# Interface mutations in a minibinder for a peptidase C39-like protein

The binder covers a largely helical surface of a peptidase C39-like domain-containing protein from Planctomycetia, where a patch of aromatic and aliphatic side chains is bordered by charged residues and loops. Every structure and outcome described here is computed rather than measured.

Target sequence: MKHVLLVLMLLMPCGATVHAQRVECPDSRLAMDLPREIRTWFRNPDGSCVQCSIGMCGVDQNVPEAATLLWDTEYGSRERGGSGPSRVSAYCHKRGIRAFNITGSNTWDWMKWATETGRGAAIGAGRAHFQTLMGYDPDTGTWYVCNNNSPTRIDAYDEAAFRRLHLASGQWVVILDYPPHPERPRYYQWW

Starting minibinder, 86 residues: MEELAEELRKEFYKSVKKKLPEDFDKMSDEEIEKFFKELFDEVLRRFAKEKGLSEEEQDELLNALKKIVEFLIVFYKYQMDRLRRR

Structure prediction before any mutation:
């Protein structure tokens, strides 16, 4: 039964066939402009996809406590088999990290808010997986996502593919409740 | 050992927040690296003295926090580079 797909078709143009495109240097409209060298520090070592995804957001928003979560021995070494929303909330509270922790249908509005306000987001993307939402290009309808299993590349999704990607995850988003980093140049190097 | 490592990590972050210069955005890459390495060394020595830790225990704590210290250097270099591009 394809009720989820039908609902998406009612909300978005139907029929887009999507394979994620690999991009090296997306245009200057990305909310998060982490160079390749920084993203590589967040290569997922062992099912730490949530920590990796939040870590990239932490670098972007200048939140060192979030940026180093992957190497927090209390969190990372004990989080085999995945983190859940309540565990992330407990850790953020314990570490003094302010975050919005969103599940369900509300994730769509929050992801839009994040990109519109210059923020990235750690998002459910793929089954049992978490990735970093890098940005959204409204002119082309393109969502940019970094997979911590292959952090040297940025994947581009059209609207239908992005919805499918996020729906497969069960819809969970973490957004750091800090200002976006200061205004970025409209053009930058992706390394 | 995990409890000691977490306690040291908390002390280190407190020290970073307290001692990071107000004009850290003007620090060179070398000054950033020196600041974090010297601060961690100072915090570890003080922590080890207060807890009566052996040299082996100190080495274990150093290894447990090595990645965090190394990445904080990378992190602050990136933030400074980002600010300088204005």
């Amino acid at each position: 039964m394809k009720h989820v797909l039908l609902v998406l078709m009612l909300l978005m143009p139907c029929g887009a066939t999507v394979h994620a495109q690999r991009v090296e240097c997306p245009d200057s409209r990305l909310a998060m402009d982490l160079p390749r060298e920084i993203r590589t520090w967040f290569r997922n070592p062992d099912g730490s996809c949530v920590q990796c995804s939040i870590g990239m957001c932490g670098v972007d928003q200048n939140v060192p406590e979030a940026a180093t979560l992957l190497w927090d021995t209390e969190y990372g070494s004990r989080e085999r088999g995945g983190s859940g929303p309540s565990r992330v909330s407990a850790y953020c509270h314990k570490r003094g990290i302010r975050a919005f922790n969103i599940t369900g249908s509300n994730t769509w509005d929050w992801m839009k808010w994040a990109t519109e306000t210059g923020r990235g987001a750690a998002i459910g993307a793929g089954r049992a997986h978490f990735q970093t939402l890098m940005g959204y290009d409204p002119d082309t309808g393109t969502w940019y996502v970094c997979n911590n299993n292959s952090p040297t590349r940025i994947d581009a999704y059209d609207e239908a593919a992005f919805r499918r990607l996020h729906l497969a995850s069960g819809q969970w988003v973490v957004i750091l409740d800090y200002p976006p980093h200061p205004e970025r140049p409209r053009y930058y190097q992706w390394w | 050992m995990e409890e000691l490592a977490e306690e040291l990590r908390k002390e280190f972050y407190k020290s970073v927040k307290k001692k990071l210069p107000e004009d850290f955005d003007k620090m060179s890459d070398e000054e950033i690296e020196k600041f974090f390495k010297e601060l961690f060394d100072e915090v570890l020595r003080r922590f080890a003295k207060e807890k009566g830790l052996s040299e082996e225990e100190q080495d274990e704590l150093l290894n447990a926090l090595k990645k965090i210290v190394e990445f904080l250097i990378v992190f602050y270099k990136y933030q400074m580079d980002r600010l300088r591009r204005r």

Binder helix 3 lays F71, V74, F75 and Y78 across the patch, which includes target I38, W41, F42, V59, A67 and W71. Helix 1 follows the charged border, pairing binder E6 with target K94 and R95, R9 with target D72, and K17 with target E65. This is the first working design, and a variant replaces it only by ranking higher.

1. I68F+F71V+F75E+Q79T ranks far lower than the starting design and is discarded. Originally, binder I68, F71 and F75 cover nonpolar surface, while Q79 hydrogen-bonds to target H181 and the V59 backbone. The variant cannot be placed reliably. Shrinking one ring and replacing another with a charge plausibly spoils the packing, although no single mutation can be blamed.

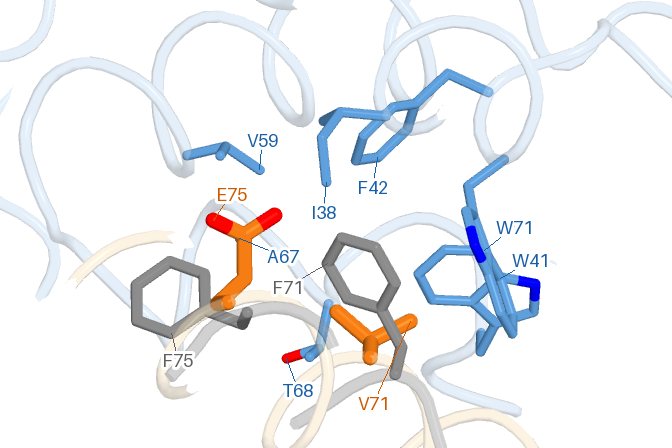
F75E and F71V, with the variant laid onto the earlier pose, showing old side chains in gray, new ones in orange and target residues including W41, V59 and W71 in blue. The close-ups each come from a single predicted structure, whose polar contacts are dashed; the text goes by what most predictions agree on, which may be fewer bonds.

2. With E22D+I68T, predicted binding is essentially unchanged, and the starting design stays. Binder position 22 lies in a loop without lasting target contact. The smaller threonine at binder position 68 still touches target T68 but no longer W71, while binder R86 gains contact with target E183. The isoleucine's extra bulk therefore seems dispensable.

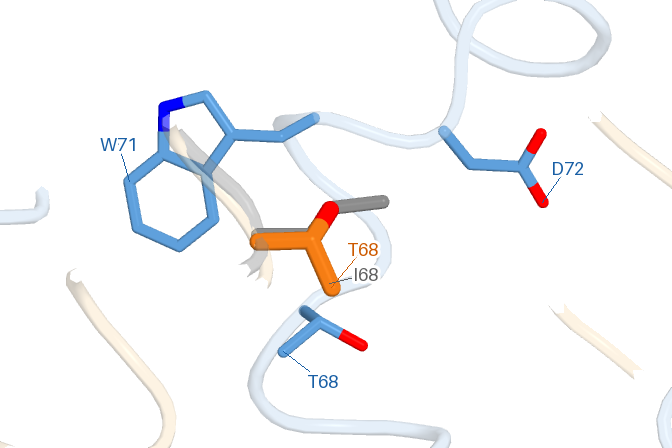
Binder I68T beside target T68, W71 and D72.

3. E2F+F71N makes predicted binding far weaker and is dropped. Binder E2 only grazes target S77 and R78, whereas F71 nestles among target W41, F42, V59, A67 and W71. No dependable pose emerges. A small polar amide in that hydrophobic site is the likelier cause, though it is not tested alone.

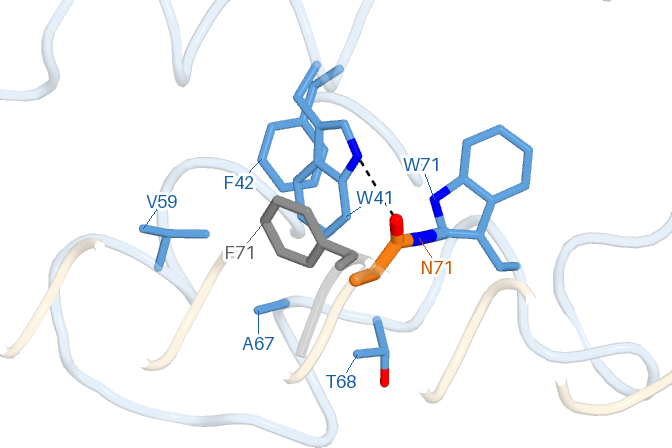
F71N among target W41, F42, V59 and W71.

4. F71Y+F75I also ranks far lower and is set aside, with no trustworthy pose. Both helix 3 mutations are chemically mild, but tyrosine adds a hydroxyl to nonpolar surroundings, and branched isoleucine cannot reproduce the flat ring lying against target V59, P64 and A67. At least one site appears to need more than general hydrophobicity.

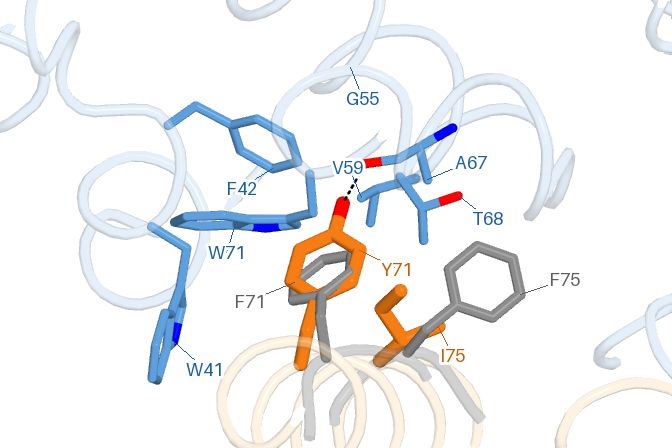
F71Y and F75I with target W41, F42, V59, A67 and W71.

5. Under E2D+Y13H+I68T+V74P the modelled interface improves, and all four enter the working design. Binder Y13's hydrogen bond to target T68 gives way to H13 packing against target P64 and E65. Binder D2 has no steady partner, binder T68 loses target W71, and P74 retains the valine's contact with target W41, although proline usually strains a helix. Binder E6 also loses its salt bridge to target K94, and F71 its contact with target A67, so the contacts do not readily explain the gain.

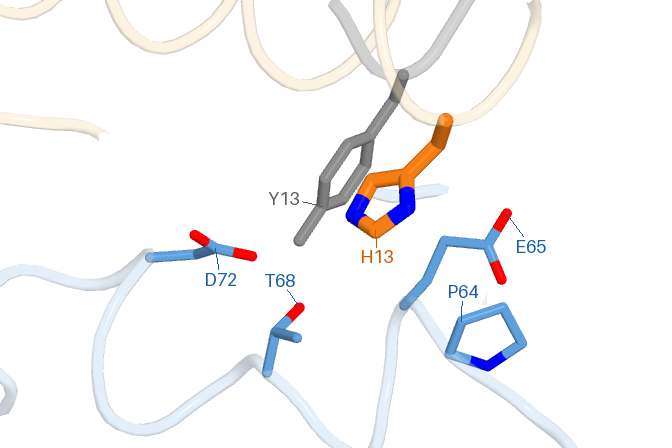
Y13H near target P64, E65 and T68.

6. Predicted binding is greatly reduced by K67A+F75L, which is not kept. Alanine removes most of the chain that rests on target W71, and leucine offers less surface than phenylalanine to target V59, P64 and A67. Either loss could matter, and the variant's placement is too uncertain to distinguish them.

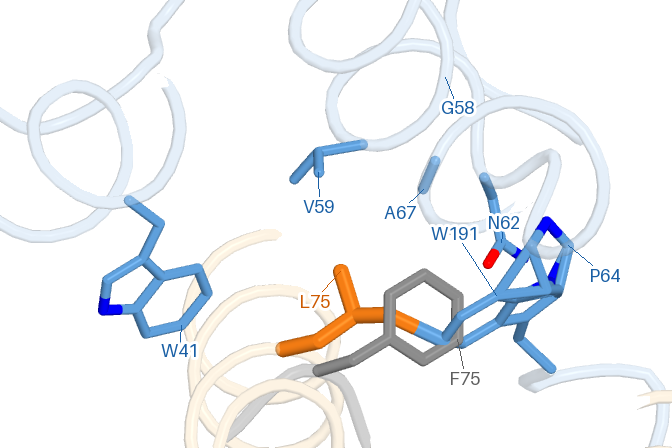
F75L facing target V59, N62, P64 and A67.

7. E6D+K67V ranks higher and becomes the working design. Binder E6 pairs only with target R95, whereas the shorter D6 forms salt bridges with both K94 and R95, suggesting a better-placed carboxylate. Binder V67 preserves the packing against target W71 without a charge, and F71 regains target A67. The two mutations' contributions are not separated.

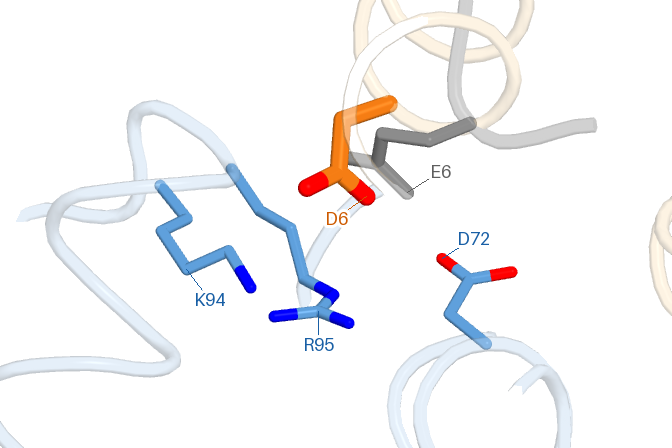
E6D beside target D72, K94 and R95.

8. The modelled interface deteriorates sharply with D2W+K17I, and neither is retained. In the working design, binder D2 now touches target Y75 and pairs with R78, while binder K17 pairs with target E65. Tryptophan merely brushes target T73, and isoleucine finds no regular partner. Losing these salt bridges probably loosens helix 1.

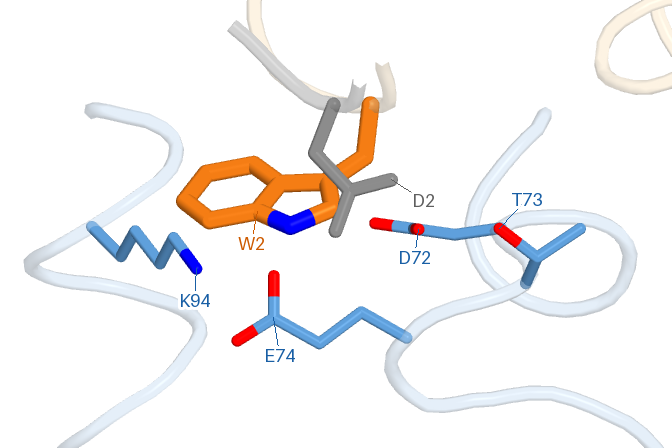
D2W near target T73 and E74, with the old binder laid onto the new pose.

9. R9Q+F75M gives much weaker predicted binding and is rejected. Neutral glutamine cannot replace binder R9's salt bridge to target D72, and flexible methionine lacks the rigid face that F75 presents to target V59 and P64. Without a reliable pose, both explanations remain tentative.

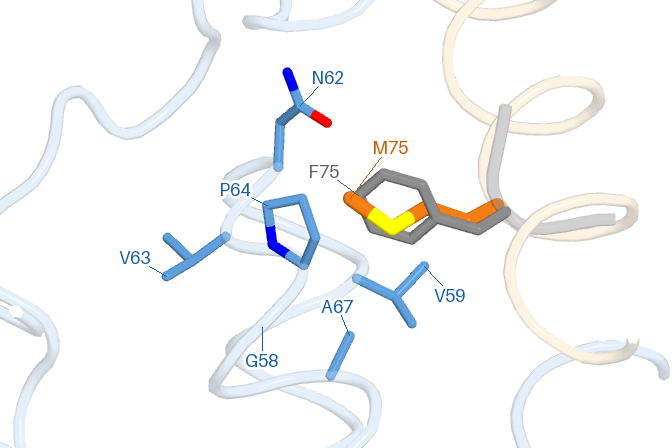
F75M against target V59, N62, P64 and A67.

10. V67K+R86Q ranks about level with the working design, which stands. Lysine and valine both lean on target W71, so either hydrocarbon portion seems adequate. At the binder's C-terminus, Q86 touches target E183, whereas R86 sits near the like charge of target R186. Any relief may be offset elsewhere: binder F71 gains target I38, but Y78 loses its hydrogen bond to the target D33 backbone.

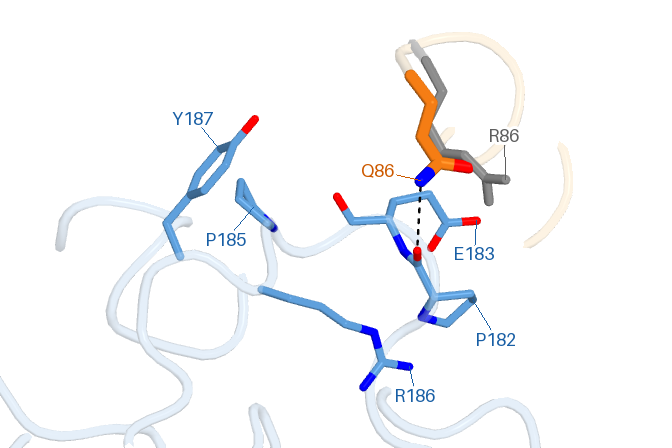
R86Q near target E183 and R186.

11. Predicted binding is improved by D2E+S15A, and both are carried forward. The restored binder E2 exchanges aspartate's salt bridge with target R78 for packing along the target loop at Y75, G76 and R78, and binder E60 gains a hydrogen bond to target Y75. Binder position 15 makes no persistent contact either way, though alanine may stabilize helix 1.

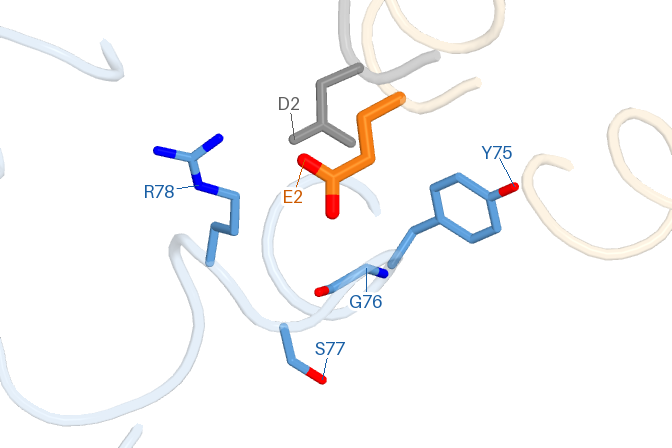
D2E alongside target Y75, G76, S77 and R78.

12. D6E+H13Y+V67K+P74V, which restores four starting residues, ranks far lower and is abandoned. Binder E6 loses target K94 and approaches the acidic target D72 and E74, while binder E2 loses its loop contacts. Binder Y13 recovers its hydrogen bond to target T68, and K67 and V74 still meet target W71 and W41, respectively. Charge repulsion along helix 1 is one plausible cause.

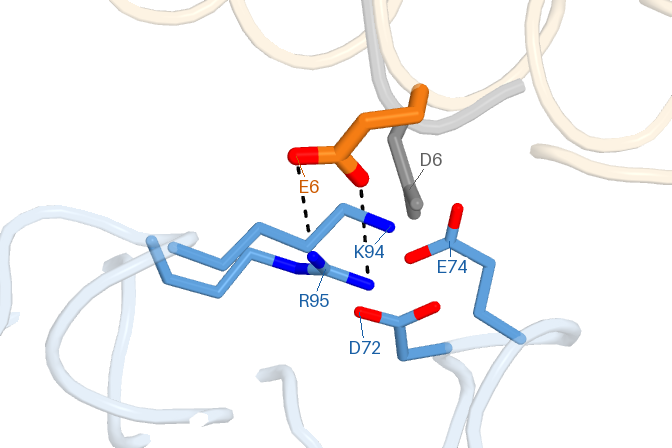
D6E among target D72, E74, K94 and R95.

13. With E2Q+F71Q, predicted binding is reduced, so the working design is kept. Binder Q71 holds only target W71, giving up I38, W41, F42, V59 and A67. Binder Q2 leaves the target loop, and binder A5 and E60 lose target Y75. Poorer packing at both the patch and the loop probably contributes.

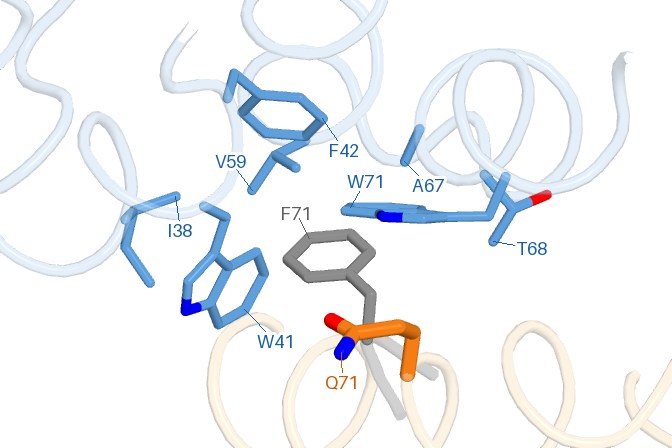
F71Q with target I38, W41, F42, V59 and W71.

14. On introducing D6E+A64P+V67Y+T68I, the modelled interface deteriorates greatly, and the variant is dropped. Binder E6 again lacks the bridge to target K94, P64 loses target Y75, and I68 loses threonine's packing on target T68 and hydrogen bond to target D72. Binder Y67 still reaches target W71, but the pose shifts, perhaps because proline or the larger ring disturbs how helix 3 sits.

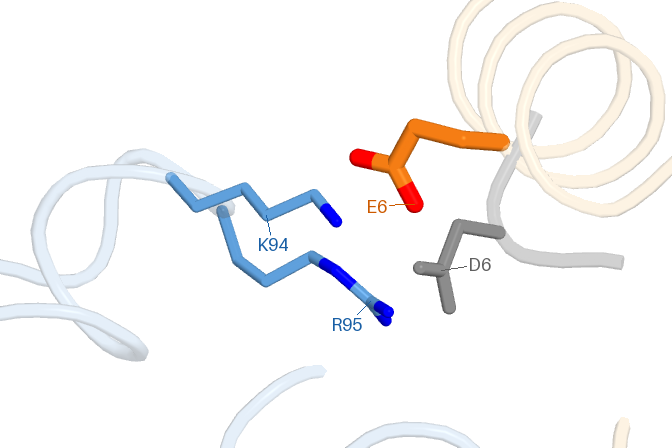
D6E next to target K94 and R95.

15. R9Y+K17L+F75N+Q79N ranks far lower and is not adopted. It removes the binder charges that pair with target D72 and E65, makes position 75 small and polar, and shortens the amide that reaches the target V59 backbone. No credible pose results, so the share of each loss is unknown.

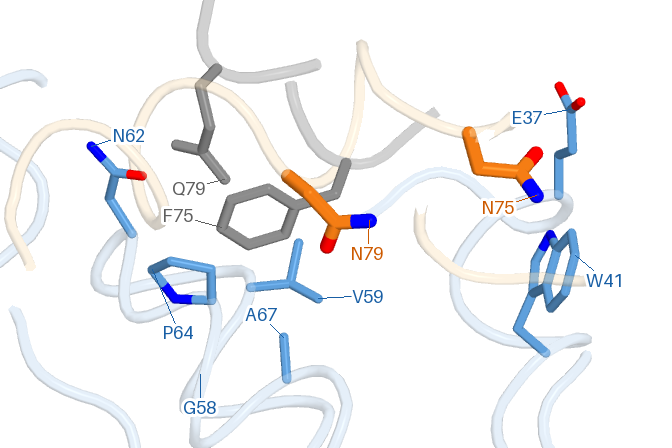
F75N and Q79N near target V59, N62, P64 and A67, with the variant laid onto the earlier pose.

The best design overall comes from round 11 and differs from the start by E6D+Y13H+S15A+K67V+I68T+V74P. It ranks far higher than the start, and its interface is predicted with confidence.

Final sequence: MEELADELRKEFHKAVKKKLPEDFDKMSDEEIEKFFKELFDEVLRRFAKEKGLSEEEQDELLNALKVTVEFLIPFYKYQMDRLRRR

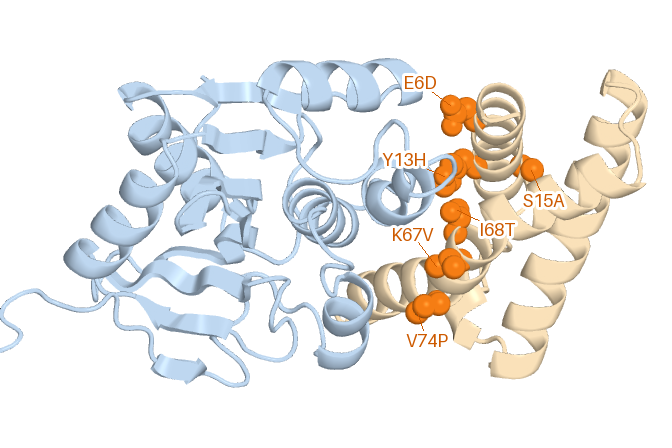
The whole final complex, with the target pale blue, the binder pale orange and side chains that differ from the start as orange spheres.

The predictions favor a binder whose helix 3 sets phenylalanines at 71 and 75 into the hydrophobic patch, flanked by Y78, Q79 and R82 hydrogen-bonding to the target backbone. On helix 1 they favor complementary charges: a short acid at 6 for target K94 and R95, arginine at 9 for target D72, and lysine at 17 for target E65. Binder E2, A5, E60 and A64 add contacts around target Y75. Binder position 67 appears to accept valine or lysine, while H13, A15, T68 and P74 are supported as gains only in combination. The changes to avoid, likewise inferred from combined mutations, are replacing either phenylalanine, even conservatively, removing the charges at 2, 9 or 17, and lengthening D6.